The surface our binder covers belongs to TsaE, a tRNA threonylcarbamoyladenosine biosynthesis protein from Chrysiogenaceae. Picture an exposed strand edge, a loop leading into it, and helical patches on either side.

The target sequence: MTTEIKVTTSSEDDTFSLGETIASRIPGPIIIGLKGQLGAGKTTLVKGIARGLGIDPDTVTSPTYSIAQHYEASPHSLCHCDLYRLHSEDDFYHSGIDEMLEDAIAVVEWPEMLPAAITTSSAYGEITLSAISEHERLVSLRLPFWAEGQELPAGE

Our starting minibinder, 89 residues long: MSIIEFDIKFSEDANIAEVLEKILEFIKKIFEESGNEPRLFFKLRTKDRSITLRLIGLKPENRKKLEEFLEELKKKGEIKEIKISEKKQ

Here is the predicted structure of the unmutated complex.
Amino acid sequence: MTTEIKVTTSSEDDTFSLGETIASRIPGPIIIGLKGQLGAGKTTLVKGIARGLGIDPDTVTSPTYSIAQHYEASPHSLCHCDLYRLHSEDDFYHSGIDEMLEDAIAVVEWPEMLPAAITTSSAYGEITLSAISEHERLVSLRLPFWAEGQELPAGE
Amino acid sequence: MSIIEFDIKFSEDANIAEVLEKILEFIKKIFEESGNEPRLFFKLRTKDRSITLRLIGLKPENRKKLEEFLEELKKKGEIKEIKISEKKQ
Repeated sequence: MTTEIKVTTSSEDDTFSLGETIASRIPGPIIIGLKGQLGAGKTTLVKGIARGLGIDPDTVTSPTYSIAQHYEASPHSLCHCDLYRLHSEDDFYHSGIDEMLEDAIAVVEWPEMLPAAITTSSAYGEITLSAISEHERLVSLRLPFWAEGQELPAGE
Repeated sequence: MSIIEFDIKFSEDANIAEVLEKILEFIKKIFEESGNEPRLFFKLRTKDRSITLRLIGLKPENRKKLEEFLEELKKKGEIKEIKISEKKQ
């Protein structure tokens, strides 16, 4: 059972730092569904995750016109993808995305297109970003590697 | 259904993020202007200063445009190698 943890960020830098913290706690390959409206801070969070994995965040781009972006890193690569342009579950399996998600830390926008076998796996989590105000975001974390009551580094 | 891969090596003095953005913006323009919506995947290997672009369903006329754009980047010294592989399915 994965407990929901809610975090409020007060700036773009805070959202970026939260991404770095998430990355530091990921023990291995996982698929993380990422939800939020345009402008809610999804790309900023993914840039933070990339930084925490040793990837230059400036190379991390929106996946609007690329279905999947793979960033090689050690010990785990980052795969950032957006399933919005897929039309069916068959598209998922015939696109080669399943291969790119294997053995990676995968952040998947529009996770509603993921097969149920993936979203019911013990190696699946979800993050949702919502704008509270111009600079504040509510970030909901359902991550199997993050237990309720664990200290958040940025919240000292 | 065709699978085209472009294996690209960035010049040692090029800014990878800037060159990558140029390539992706060009691809975006092709898709918007032509209505061709291939599936694009890429793998970036910053340690090797390389990227593989994989496009599934790219029409020949758009492949030619992309090849010409990449050659212009090579002439400008932003990329140093381009290798193209094709698989037909």

The binder's second strand pairs, backbone to backbone, with the target from Ile67 to Glu72. Its first helix lies across target Thr59, Thr61 and Tyr65. All the structures and outcomes here are computed predictions about that interface, and none is measured.

In trial 1, if we introduce E32L, L40Q, F41K and R45N, predicted binding weakens sharply. The variant cannot be placed reliably, so we have no new contacts to read. One suspect is the charge replacing binder Phe41, which sat against the target's nonpolar Ile67, Ala68, Ile97 and Met100.

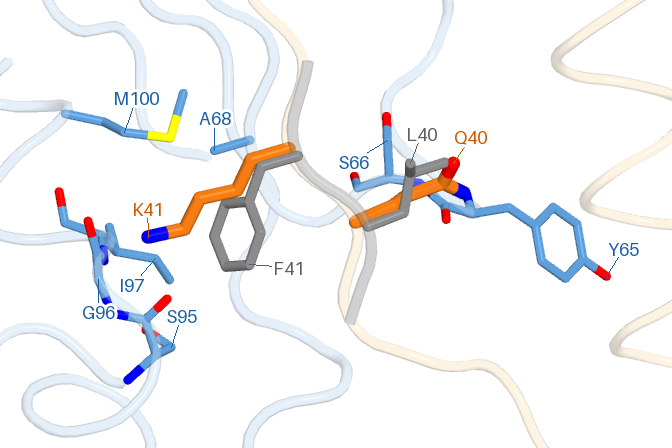
F41K and L40Q are laid onto the earlier pose near target Ser66, Ile97 and Met100, with old side chains gray, new ones orange and target residues blue. Dashes in these pictures mark polar contacts in a single prediction; a bond that most other predictions lack is treated as absent in the text.

In trial 2, L20K and R39Y make a better predicted binder than the running best. On the binder's helix, Leu20 only grazed target Thr59, whereas Lys20 hydrogen-bonds to its backbone and to Thr61. On the strand, Tyr39 trades arginine's salt bridge with target Asp91 for contact with Leu86 and Ser95. Either change could be responsible, and we carry both forward.

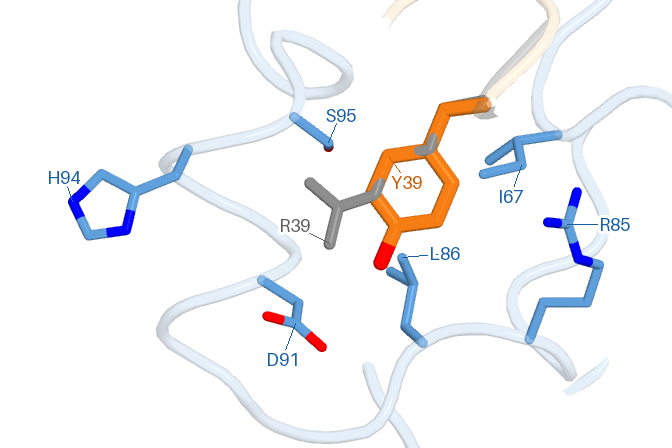
R39Y near target Ile67, Leu86, Asp91 and Ser95.

Trial 3 carries A17G, E21D, K28Q and K47M, and is predicted to roughly match the running best. Binder Gly17 loses most of its contact with target Thr59, while Asp21 gains a hydrogen bond to target Thr61. Perhaps these offset each other. We keep none of the changes.

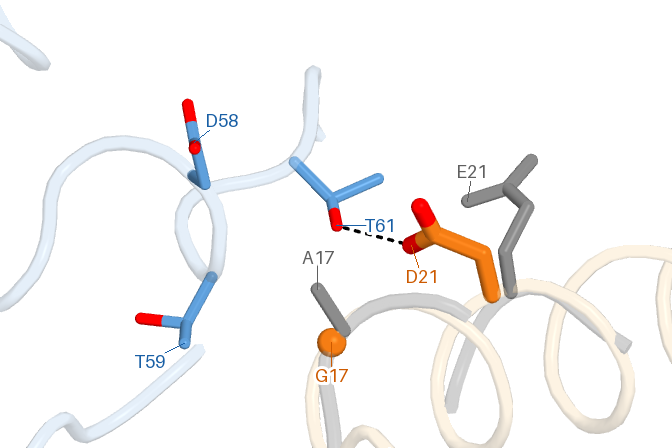
A17G and E21D near target Asp58, Thr59 and Thr61.

Trial 4 is the E37W and L44S variant, and the computed verdict is a severely impaired binder. Binder Trp37 adds contact with target Tyr65. Ser44 preserves the strand pairing but no longer reaches target Thr59, so the missing leucine bulk may be the cost.

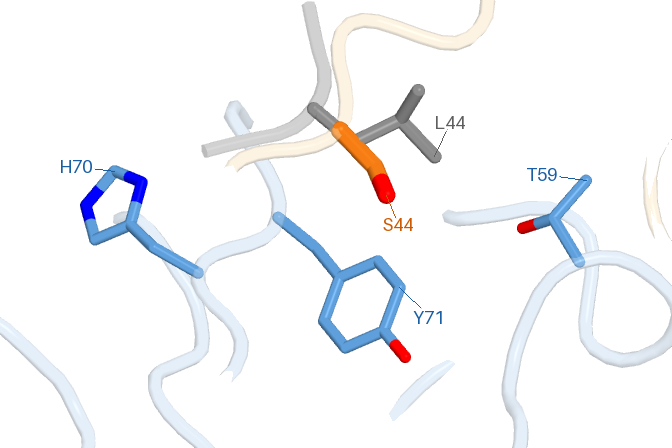
L44S near target Thr59, His70 and Tyr71.

Looking at Y39M and F42Y in trial 5, the prediction is strongly unfavorable. Binder Met39 loses target Leu86 and Ser95, while Tyr42 gains hydrogen bonds to target Thr61, Gln69 and Tyr71. We cannot separate the changes, but notice that new hydrogen bonds guarantee nothing.

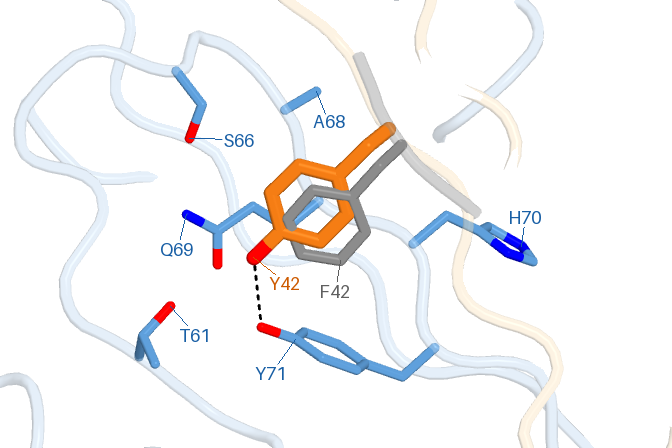
F42Y near target Thr61, Gln69 and Tyr71.

For Y39E alone, trial 6, predicted affinity falls far below the running best. Binder Glu39 retains only target Ile67. It probably suffers both from losing the ring's broad surface and from bringing negative charge near target Asp91.

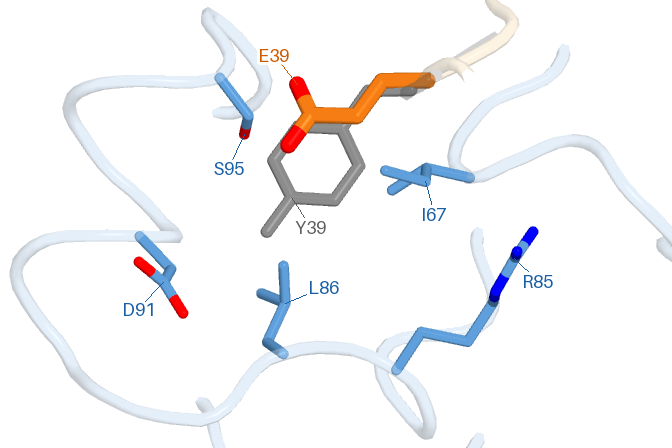
Y39E near target Ile67, Leu86 and Asp91.

If we introduce F41L, as trial 7 does, binding is expected to improve. Binder Leu41 lets go of target Ser95 but still touches Ile67, Ala68, Ile97 and Met100, and binder Tyr39 picks up target Arg85. A smaller hydrophobic side chain may settle more easily here. This becomes the running best.

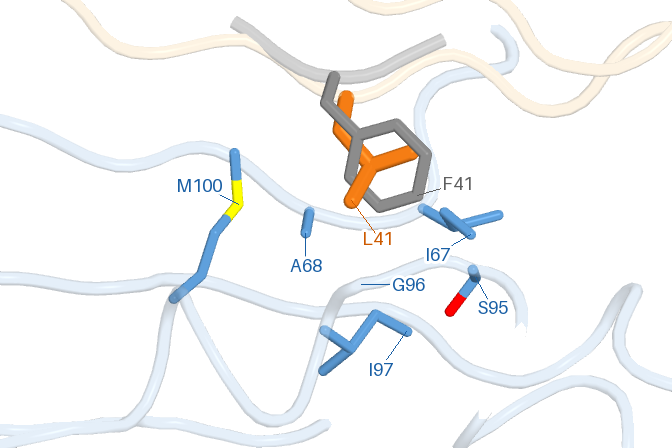
F41L near target Ile67, Ala68, Ile97 and Met100.

Relative to that design, K29R and L41R in trial 8 make a poorer predicted binder. Position 29 has no lasting contact with the target either way. Binder Arg41 hydrogen-bonds to the backbone of target Ser95 and Gly96 but loses Ile67 and Ile97, apparently a bad exchange.

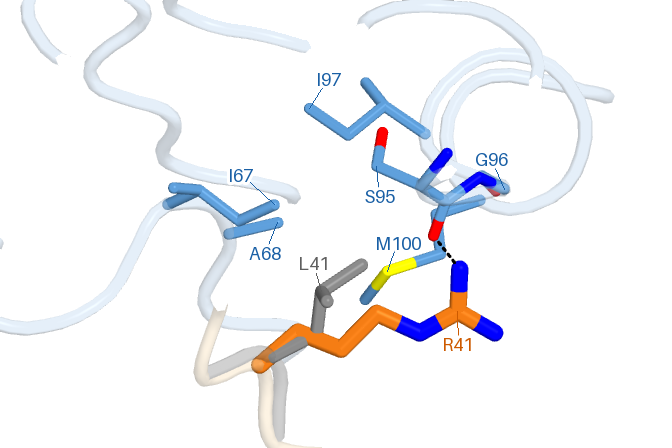
L41R near target Ser95, Gly96, Ile97 and Met100.

Trial 9 carries K28E, which is modelled to bind about as well as the running best and is not kept. Both side chains rest against target Tyr65, suggesting that the sign of the charge matters little at this helix position.

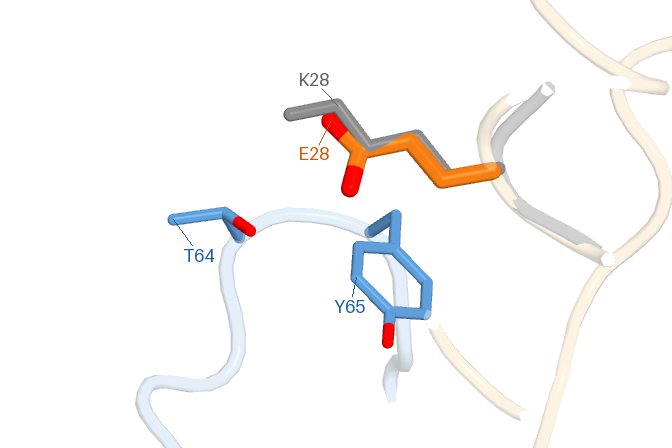
K28E near target Thr64 and Tyr65.

Trial 10 pairs L41R with K43F, and the predicted verdict is a greatly impaired binder. Binder Arg41 leaves the hydrophobic patch and merely brushes target Ser66. Phe43 keeps target Met100 but loses His70, so both strand positions give up contact.

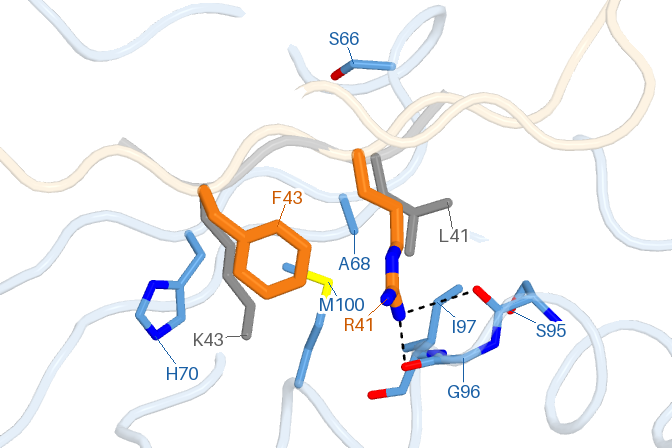
L41R and K43F near target Ser66, His70 and Met100.

Looking at L41R by itself in trial 11, the prediction is unfavorable. Binder Arg41 again loses target Ile67 and Ile97, despite a hydrogen bond to the Gly96 backbone. This change is enough to do harm, probably because a charge suits the greasy patch poorly.

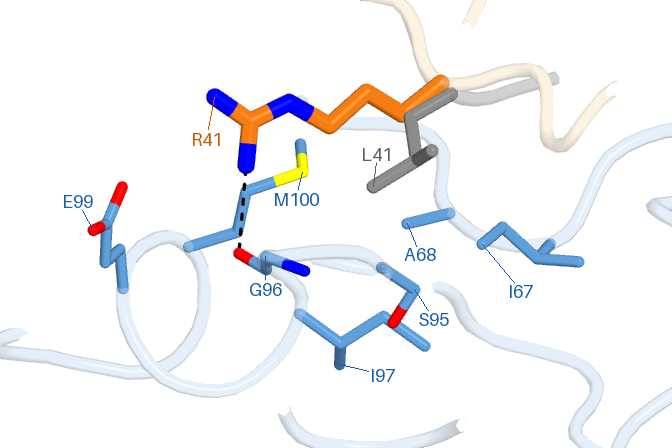
L41R near target Ile67, Gly96, Ile97 and Met100.

For F42I, trial 12, predicted affinity shows no real departure from the running best, so Phe42 stays. Binder Ile42 preserves the backbone bonds to target Ala68 and His70 and the contact with Gln69. It loses target Tyr71, but binder Lys20 gains hydrogen bonds to Gln69 and Tyr71, which may compensate.

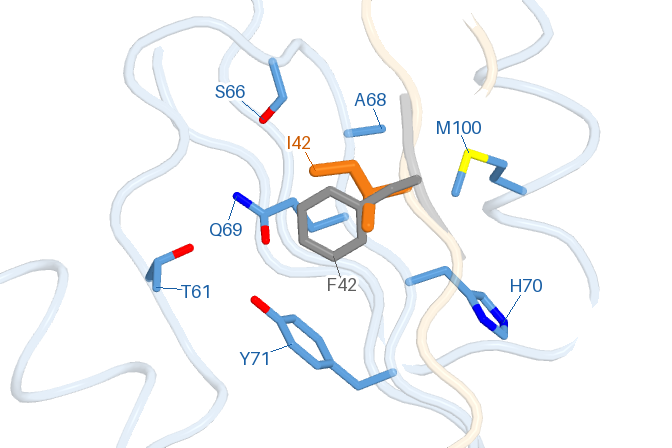
F42I near target Ala68, Gln69, His70 and Tyr71.

If K28R, L40Q, L44T and R45H go in together, in trial 13, predicted binding weakens greatly. Binder Arg28 stays against target Tyr65, and Gln40 adds hydrogen bonds to the target backbone. But Thr44 loses target Thr59, as do binder Ala17 and Lys20, and His45 hardly reaches target Glu72. Loosening around Thr59 is a plausible cause.

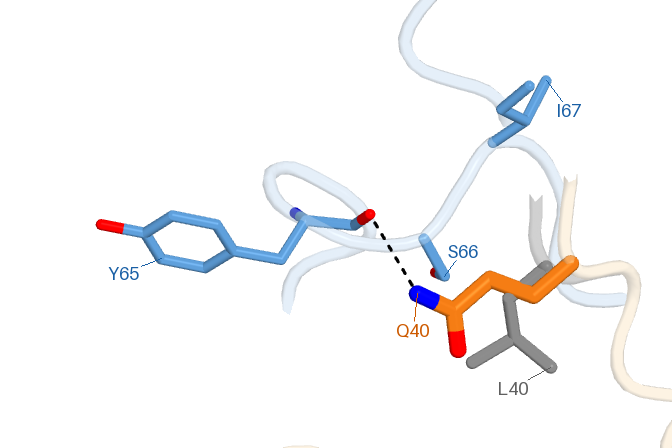
L40Q near target Tyr65, Ser66 and Ile67.

In trial 14, L24E, K28E, K43Y and T46P make a better predicted binder than the running best. Binder Leu24 scarcely met target Thr61. Glu24 hydrogen-bonds to the target's loop backbone at Thr64, Tyr65 and Ser66, and to the side chains of Thr64, Ser66 and Gln69. A carboxylate is a natural partner for such a cluster of donors. Binder Pro46 adds contact with target Glu72, while positions 28 and 43 keep their partners. Glu24 is an appealing explanation, but it is never tested alone. We carry all four forward.

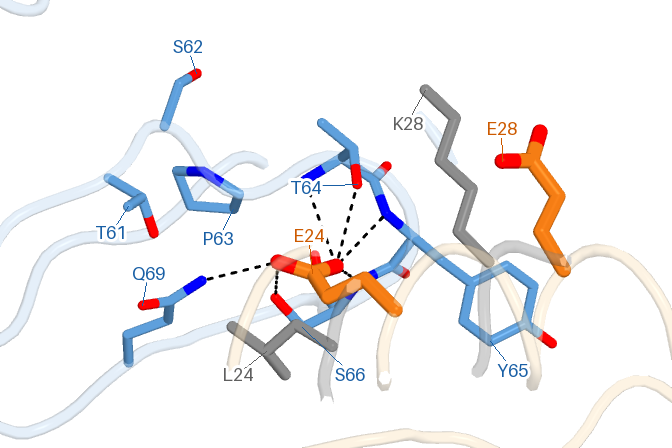
L24E and K28E near target Thr64, Tyr65, Ser66 and Gln69.

Trial 15 carries E24D, P38H, L40Y and L44M, and is predicted to underperform the running best by a wide margin. Binder Asp24 loses the hydrogen-bond network, presumably because it is too short, and His38 loses proline's backbone bond to target Tyr65. Positions 40 and 44 keep their contacts, though that does not clear them.

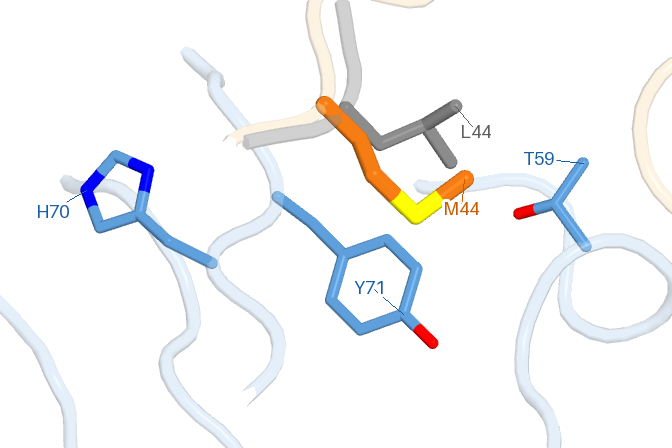
L44M near target Thr59, His70 and Tyr71.

Trial 16 is the Y39H variant, and the computed verdict is a roughly equivalent binder. Binder His39 still lies against target Ile67, Asp91 and Ser95, but loses His94 and the hydrogen bond that tyrosine now makes to Asp91. The ring may matter more than the hydroxyl. Tyr39 stays.

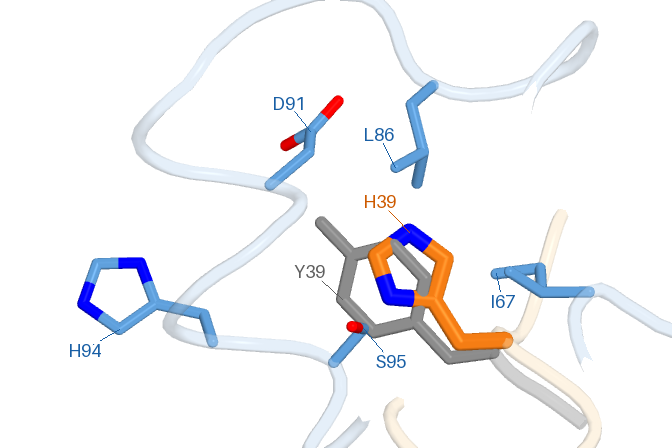
Y39H near target Ile67, Asp91, His94 and Ser95.

Looking at F42W in trial 17, the prediction is unfavorable. Binder Trp42 makes the same contacts as phenylalanine, so those do not explain it. Binder Glu24 does lose its hydrogen bond to target Gln69, hinting that the larger ring disturbs its surroundings.

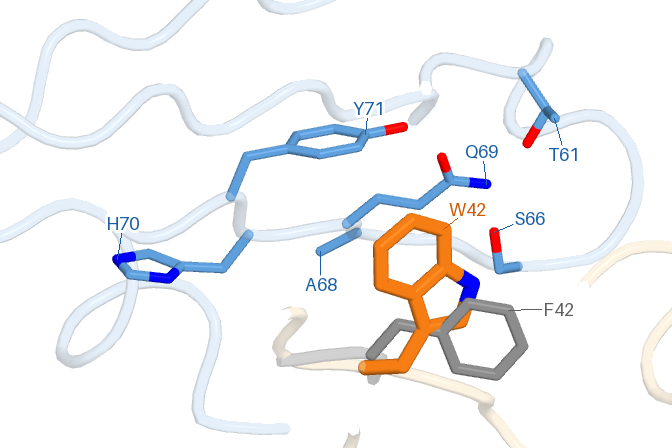
F42W near target Ser66, Gln69 and Tyr71.

The overall best, then, comes from trial 14 and carries L20K, L24E, K28E, R39Y, F41L, K43Y and T46P. It is predicted to bind far better than the start, with a confidently modelled interface.

Its sequence: MSIIEFDIKFSEDANIAEVKEKIEEFIEKIFEESGNEPYLLFYLRPKDRSITLRLIGLKPENRKKLEEFLEELKKKGEIKEIKISEKKQ

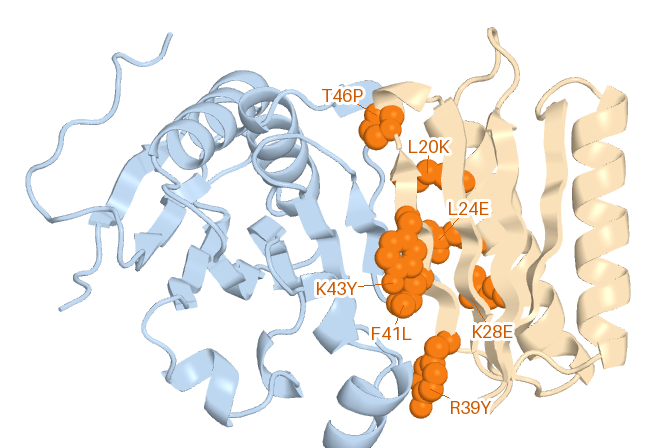
The final complex, with the target pale blue, the binder pale orange and side chains that differ from the start as orange spheres.

So what does this target want? The predictions favor a binder strand whose positions 40, 42 and 44 pair with the target's exposed edge. Along it, they favor a ring at 39, tyrosine or histidine, leucine at 41 near target Met100, and phenylalanine or isoleucine at 42. On the binder's helix, they favor long polar side chains, Lys20 toward target Thr59 and Thr61 and Glu24 toward the Thr64 to Ser66 loop, although each arrived with other changes.

The predictions argue against glutamate at 39, arginine at 41 and tryptophan at 42. More tentatively, since the evidence comes from combined changes, they also discourage shortening binder Glu24 or replacing Leu40 and Leu44.